User: What chemical problem does this site on the Sneathia PTS EIIA type-2 domain-containing protein pose for an antibody Fv?

Target: MDKLSSYLSLDLIKLHLNANTKEEMLKEMALLVKDKVTNFDKFYEALLDRESAGSTAMENGLCIPHTRNSYVKEFCIAVGTKEEGIDCSSIDGKKSTVFFLIISNDKTKLEHLDALVKISRVVNDEIATMVLSSTKSKEGFIELIKKLELR

Starting Fv: VH: QVQLVQSGAEVKKPGASVKVSCKASGYTFTYYSINWVRQATGQGLEWMGWMDPNSGYTGYAQKFQGRVTMTRNTSISTAYMELSSLRSEDTAVYYCARGPTQLFPEYAFFMDVWGQGTTVTVSS VL: QSVLTQPPSVSAAPGQKVTISCSGSSSNIARFDVYWYQQLPGTAPKLLIYSDDIRASGIPDRFSGSKSGTSATLGITGLQTGDEADYYCGTADSSSNTGLVFGGGTKLTVL

Predicted starting complex, target first:
Amino acid sequence: MDKLSSYLSLDLIKLHLNANTKEEMLKEMALLVKDKVTNFDKFYEALLDRESAGSTAMENGLCIPHTRNSYVKEFCIAVGTKEEGIDCSSIDGKKSTVFFLIISNDKTKLEHLDALVKISRVVNDEIATMVLSSTKSKEGFIELIKKLELR
Amino acid sequence: QVQLVQSGAEVKKPGASVKVSCKASGYTFTYYSINWVRQATGQGLEWMGWMDPNSGYTGYAQKFQGRVTMTRNTSISTAYMELSSLRSEDTAVYYCARGPTQLFPEYAFFMDVWGQGTTVTVSS
Amino acid sequence: QSVLTQPPSVSAAPGQKVTISCSGSSSNIARFDVYWYQQLPGTAPKLLIYSDDIRASGIPDRFSGSKSGTSATLGITGLQTGDEADYYCGTADSSSNTGLVFGGGTKLTVL
Repeated sequence: MDKLSSYLSLDLIKLHLNANTKEEMLKEMALLVKDKVTNFDKFYEALLDRESAGSTAMENGLCIPHTRNSYVKEFCIAVGTKEEGIDCSSIDGKKSTVFFLIISNDKTKLEHLDALVKISRVVNDEIATMVLSSTKSKEGFIELIKKLELR
Repeated sequence: QVQLVQSGAEVKKPGASVKVSCKASGYTFTYYSINWVRQATGQGLEWMGWMDPNSGYTGYAQKFQGRVTMTRNTSISTAYMELSSLRSEDTAVYYCARGPTQLFPEYAFFMDVWGQGTTVTVSS
Repeated sequence: QSVLTQPPSVSAAPGQKVTISCSGSSSNIARFDVYWYQQLPGTAPKLLIYSDDIRASGIPDRFSGSKSGTSATLGITGLQTGDEADYYCGTADSSSNTGLVFGGGTKLTVL
């Protein structure tokens, strides 16, 4: 199995999101992958529908918005950071600071699940999200992911 | 070898409480959630709730809210389920099963490793 | 009554094929991945299918899953006497505060 870092692309990492709300974050993250979808409005509607069925905000400042639908052309992961945090209604009550958007279709279900598992294992405590959210460069973000993968 | 080993059978009277243990081995205990599922004799499976060993947070099925408490001791990789105010209807086999921690409810059903089950009998 | 409806029993001869249905709604099967579990007599449940149609590790390809709308189906071909078991579907449910639900189970008898 490949490592989490092998799923990441510099073109799909945006440090210092402009968003201040969950809704703004979902839109900003979705726009990062607009070229990976066939119908952006339908894709975005599916992303919102998944989020409405239960928050994708996890403990310790991690948030993993995700959707699997027929408007996705190829599997990918987009990354965002917001050091100040965004209230995404996480189970531990903490604001989210590191965001992984996973998109997939029916041909890439295995990659989707593998990504969820890997992200949750690699970004598994508050120290991990703190160092990732304070990263100054996209290259630095990936290098930190590689270091976290080894622990 | 990834394994969940549960405590032995219990016989209880109505009104008592029971606490079932579930010891994990062969994996990092705090990386996976623990679900509790019960099955009365000749009946189907009934999900009771989940617990995240890293944080200690829980989510309980509505039916058991107020009677169930799910806890853990991370130093010995052990999860616990306590059910209070027992009734004859609580006679069942109780299972622990691991699922992906920090995943969402729809992936919590990815329960790939199950304990052997603990029979709890409630009789007067 | 279970939120997810399964037939109480099905039967067929060795070598034949059966399907087991699981009927739900827009708050569960239509929205979330479906899982299938096999429970052999006297044992704990075992994961067969996850993400609607992906076989768990070690599960032979004569077991298959599918989903359409608010219904899911487990298919078993080349039936063996060792397949005699109870089969459960499961999924998340956004309309209940529980989050997770099982079907009522289907007893497969191999005659």

Advisor: The largely helical site mixes hydrophobic side chains with charges of both signs, so a binder must cover greasy surface while giving nearby polar groups suitable partners. All structures and outcomes here are a model's predictions, plausible but untested by experiment. HC and LC mark the binder's heavy and light chains, and numbering is sequential along each chain.

User: What about F to S at HC position 104?

Advisor: This CDR-H3 phenylalanine rests against target T56, M58, I64, H66 and L116. The mutant is inferior by the score, so the starting design remains the current lead. No reliable pose emerges, but serine is probably too small and polar for this patch.

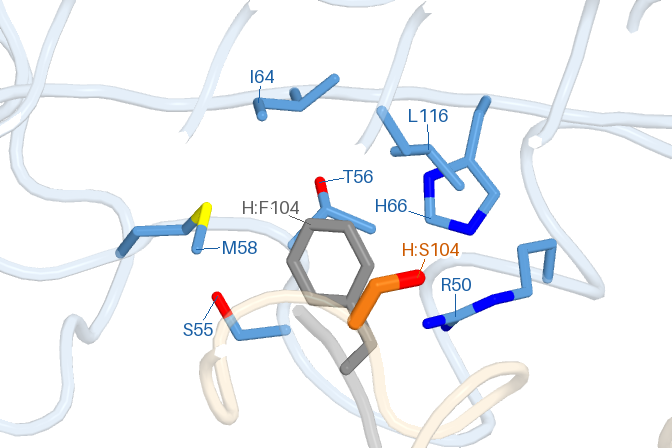
The HC 104 swap, F (gray) to S (orange), is overlaid on the earlier pose beside target M58, I64, H66 and L116 (blue). The close-ups each come from a single predicted structure, whose polar contacts are dashed; only those that persist from model to model count as bonds in the text.

User: And R to D at LC position 31?

Advisor: In CDR-L1, the arginine forms a salt bridge with target D49 and touches A53. The calculation strongly disfavors the swap, which is dropped. The mutant's placement is uncertain, though repulsion from target D49 is a likely cause.

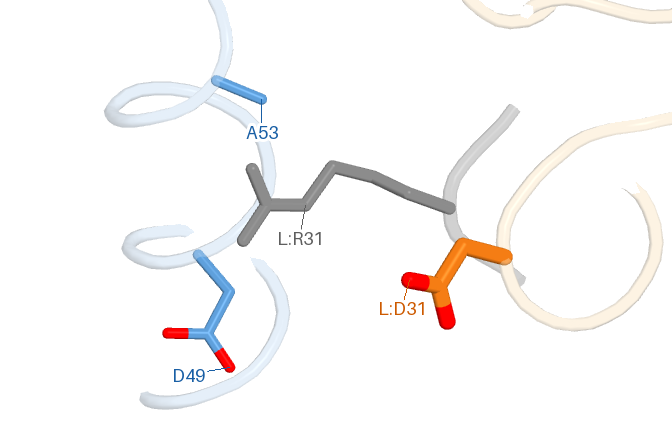
R to D at LC 31 appears with target D49 and A53.

User: What does P to L at HC position 100 do?

Advisor: This CDR-H3 proline has no consistent contact with the target. Leucine is predicted to improve binding, and the mutant becomes the current lead. The new side chain meets target L113 and V117, probably burying more hydrophobic surface. Contact with target M58 also passes from HC Q102 to HC L103.

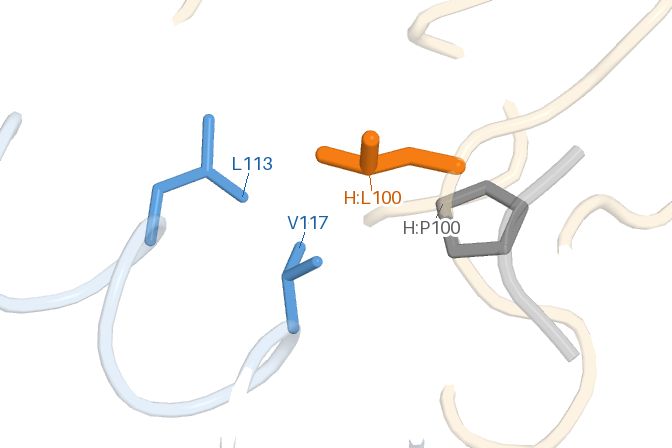
P to L at HC 100 is shown with target L113 and V117.

User: How about I to W at LC position 54?

Advisor: The CDR-L2 isoleucine lies against target K109 and L110. This mutant is far inferior by the score, and the current lead stands. The model cannot place it with confidence; the indole may simply be too bulky.

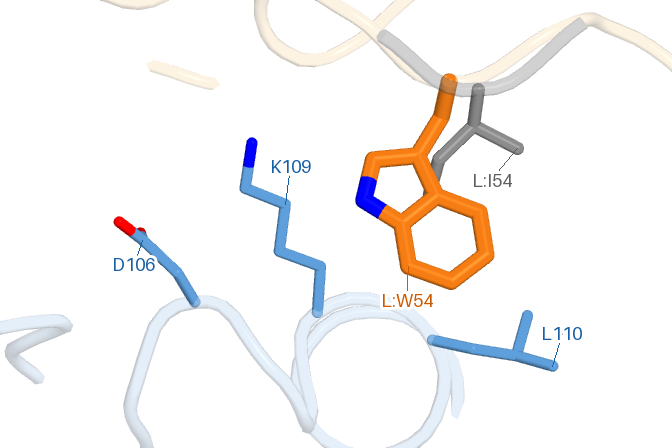
Target D106, K109 and L110 accompany I to W at LC 54.

User: And S to N at HC position 55?

Advisor: This CDR-H2 serine hydrogen-bonds to target E59. Asparagine is disfavored by the calculation and left behind. It keeps that bond and presses against E59, while HC Y57 loses its own contact there. The larger side chain may crowd its neighbour.

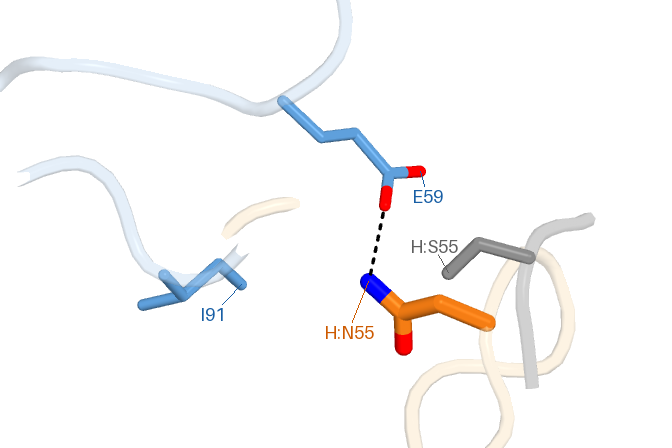
S to N at HC 55 is drawn with target E59 and I91.

User: What if L to A at HC position 103 comes with T to I at LC position 98?

Advisor: The CDR-H3 leucine touches target M58, while the CDR-L3 threonine has no lasting partner. The double mutant is superior by the score and becomes the current lead. Alanine still reaches target M58 and isoleucine adds contact with target A53, although LC Y50 loses target L113. The added nonpolar contact may help, but neither swap can be credited alone.

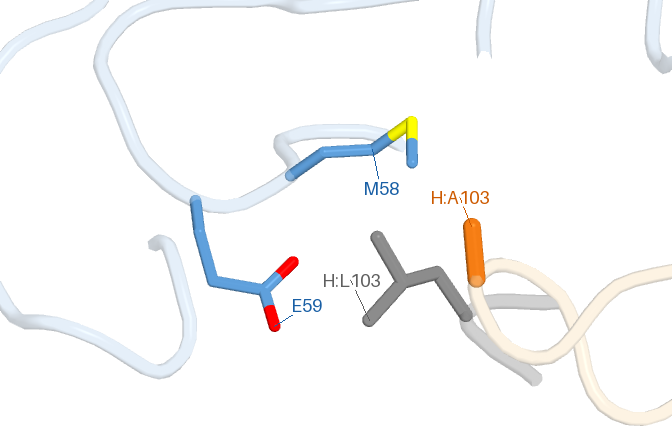
L to A at HC 103 appears beside target M58 and E59.

User: What about F to V at HC position 104?

Advisor: The ring still contacts target T56, M58, I64, H66 and L116. The calculation favors valine, which joins the current lead. It touches just H66 and L116 of that set. Elsewhere, HC N54 gains a hydrogen bond to the target N124 backbone, LC Y50 regains target L113, and LC S94 meets target A53. LC R31 loses a hydrogen bond to target S52, and LC F32 eases away from target A53. Given the serine result, this position seems to need hydrophobic character, with a compact group perhaps letting other loops settle.

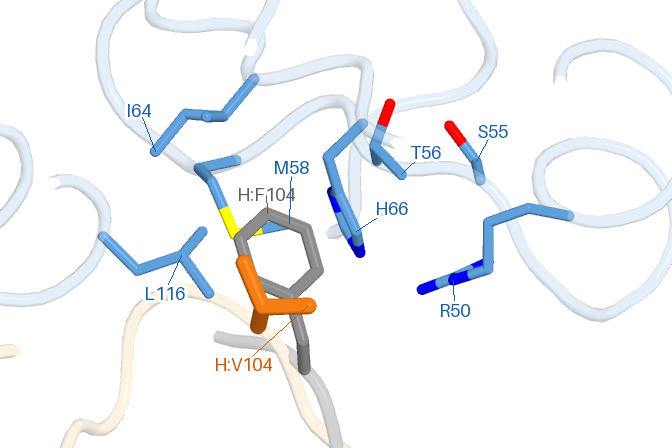
F to V at HC 104 is shown among target T56, M58, I64, H66 and L116.

User: And F to P at LC position 32, together with S to D at LC position 51?

Advisor: The CDR-L1 phenylalanine only grazes target R50 and A53, and the CDR-L2 serine hydrogen-bonds through its backbone to target K109. The pair is predicted to impair binding greatly, so neither is kept. There is no dependable pose to interpret. Proline might distort its loop, or aspartate might crowd an already acidic stretch, but their effects cannot be separated.

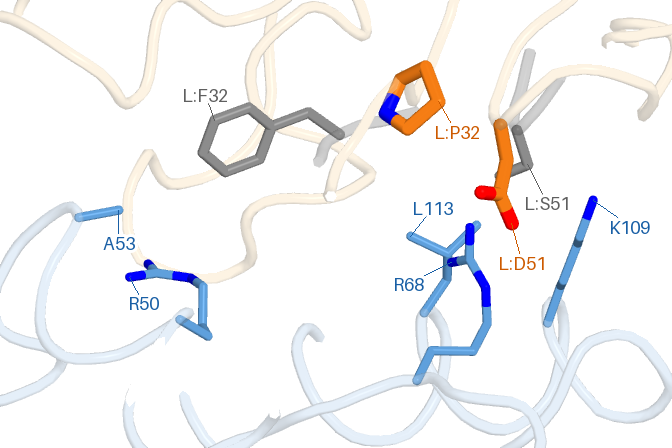
F to P at LC 32 and S to D at LC 51 are overlaid on the earlier pose with target R50, A53, R68 and K109.

User: What happens with D to N at HC position 52?

Advisor: This CDR-H2 aspartate sits near target E59, another negative charge. By the score the mutant is superior, making it the current lead. Asparagine hydrogen-bonds to E59, probably replacing repulsion with attraction at almost the same size.

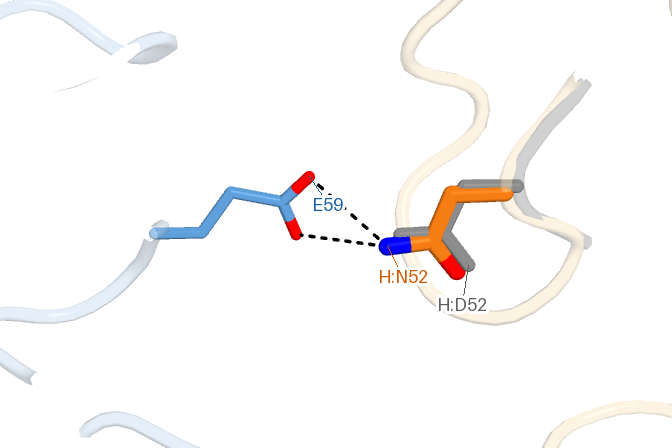
D to N at HC 52 is drawn beside target E59.

User: And Y to D at HC position 31?

Advisor: The CDR-H1 tyrosine leans on target R121. The mutant is about level by the score, so the current lead stays. Aspartate keeps that contact and adds a salt bridge and a backbone hydrogen bond. Target R121 also gains a bond to the HC L100 backbone but loses one to HC Y32, so gains and losses may cancel.

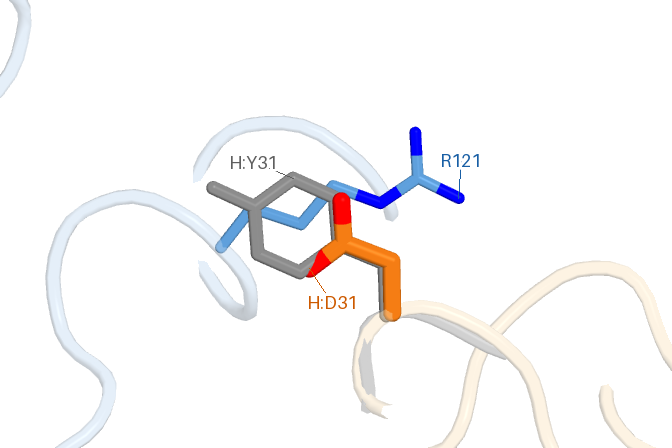
Y to D at HC 31 appears with target R121.

User: How does Y to R at HC position 57 fare?

Advisor: This CDR-H2 tyrosine rests on target I91. The calculation has no real preference, and tyrosine stays. Arginine contacts target E59, I91 and D92, forming a salt bridge with E59 and a hydrogen bond to the I91 backbone. The cost of stripping water from these groups may offset the gain.

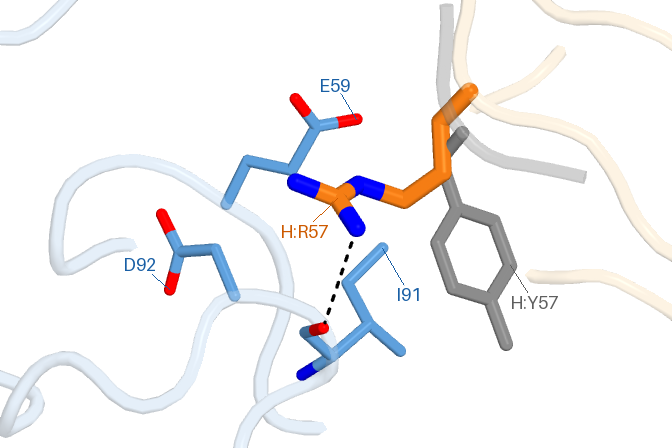
Target E59, I91 and D92 accompany Y to R at HC 57.

User: What about R to L at LC position 31?

Advisor: The arginine still pairs with target D49 and touches A53. Predicted binding is essentially unchanged, and the swap is not kept. Leucine only brushes those residues, while HC Q102 gains a hydrogen bond to the target S120 backbone and LC F32 settles on target A53. The salt bridge thus looks dispensable, suggesting that aspartate's trouble here is its negative charge.

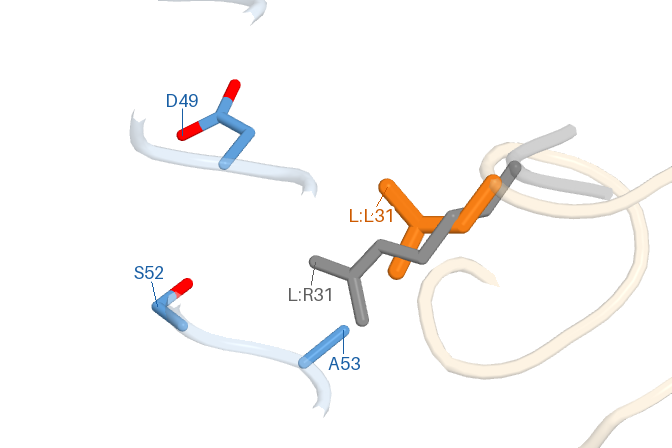
R to L at LC 31 is shown with target D49, S52 and A53.

User: And Y to N at HC position 57?

Advisor: The tyrosine's partner is again target I91. This mutant roughly ties the current lead by the score and does not replace it. Asparagine instead touches and hydrogen-bonds to target E59, apparently an even trade.

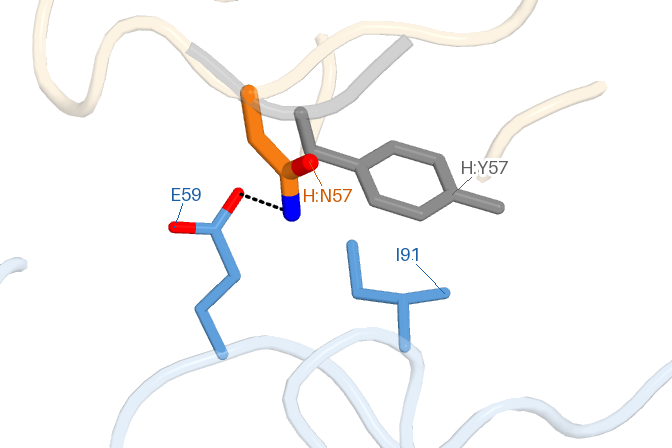
Y to N at HC 57 appears beside target E59 and I91.

User: What does D to E at LC position 53 do?

Advisor: This CDR-L2 aspartate forms a salt bridge with target K109. The calculation rates the two about equally, so aspartate remains. Glutamate preserves the bridge, perhaps because the flexible lysine accommodates either length.

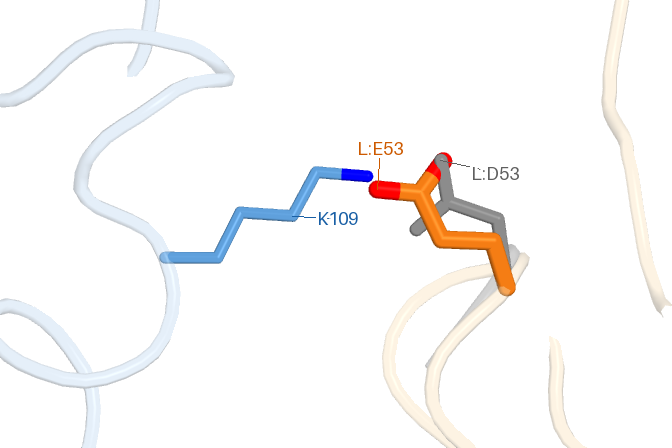
D to E at LC 53 is drawn with target K109.

User: Which design ranks highest overall?

Advisor: The current lead, which is far superior to the start by the score and has a confidently modelled interface. It carries D to N at HC 52, P to L at HC 100, L to A at HC 103, F to V at HC 104 and T to I at LC 98.

Final Fv: VH: QVQLVQSGAEVKKPGASVKVSCKASGYTFTYYSINWVRQATGQGLEWMGWMNPNSGYTGYAQKFQGRVTMTRNTSISTAYMELSSLRSEDTAVYYCARGLTQAVPEYAFFMDVWGQGTTVTVSS VL: QSVLTQPPSVSAAPGQKVTISCSGSSSNIARFDVYWYQQLPGTAPKLLIYSDDIRASGIPDRFSGSKSGTSATLGITGLQTGDEADYYCGTADSSSNIGLVFGGGTKLTVL

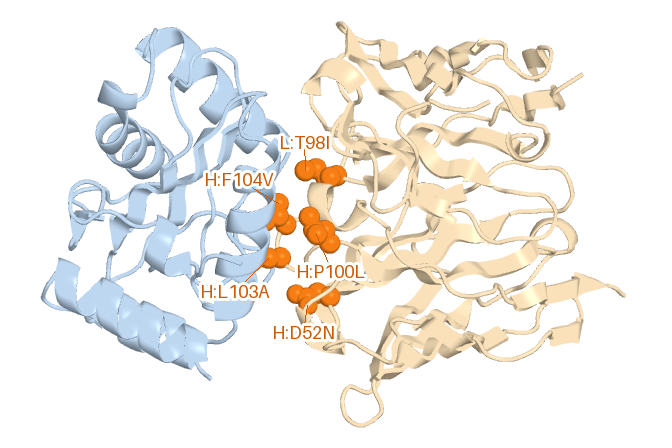
The whole complex shows the target in pale blue and the binder in pale orange, with side chains changed from the start as orange spheres.

User: So what does this target want from a binder?

Advisor: The predictions favor aliphatic side chains at HC 100 and 104, against target L113, V117 and L116, and a neutral hydrogen-bond donor at HC 52, facing target E59. Serine is preferred to asparagine at HC 55, and isoleucine to tryptophan at LC 54.

The modelled interface also rests on acids: HC E106 pairs with target R50, LC D33 and D52 with target R68, and LC D52 and D53 with target K109. HC Y107 hydrogen-bonds to target H112 and covers L113 and L116. Among these, only LC 53 is varied, so their importance is inferred from contacts. HC 31 and 57 tolerate change, but extra salt bridges there bring no clear gain.

The predictions argue against serine at HC 104, acids at LC 31 or HC 52, and proline at LC 32 combined with aspartate at LC 51.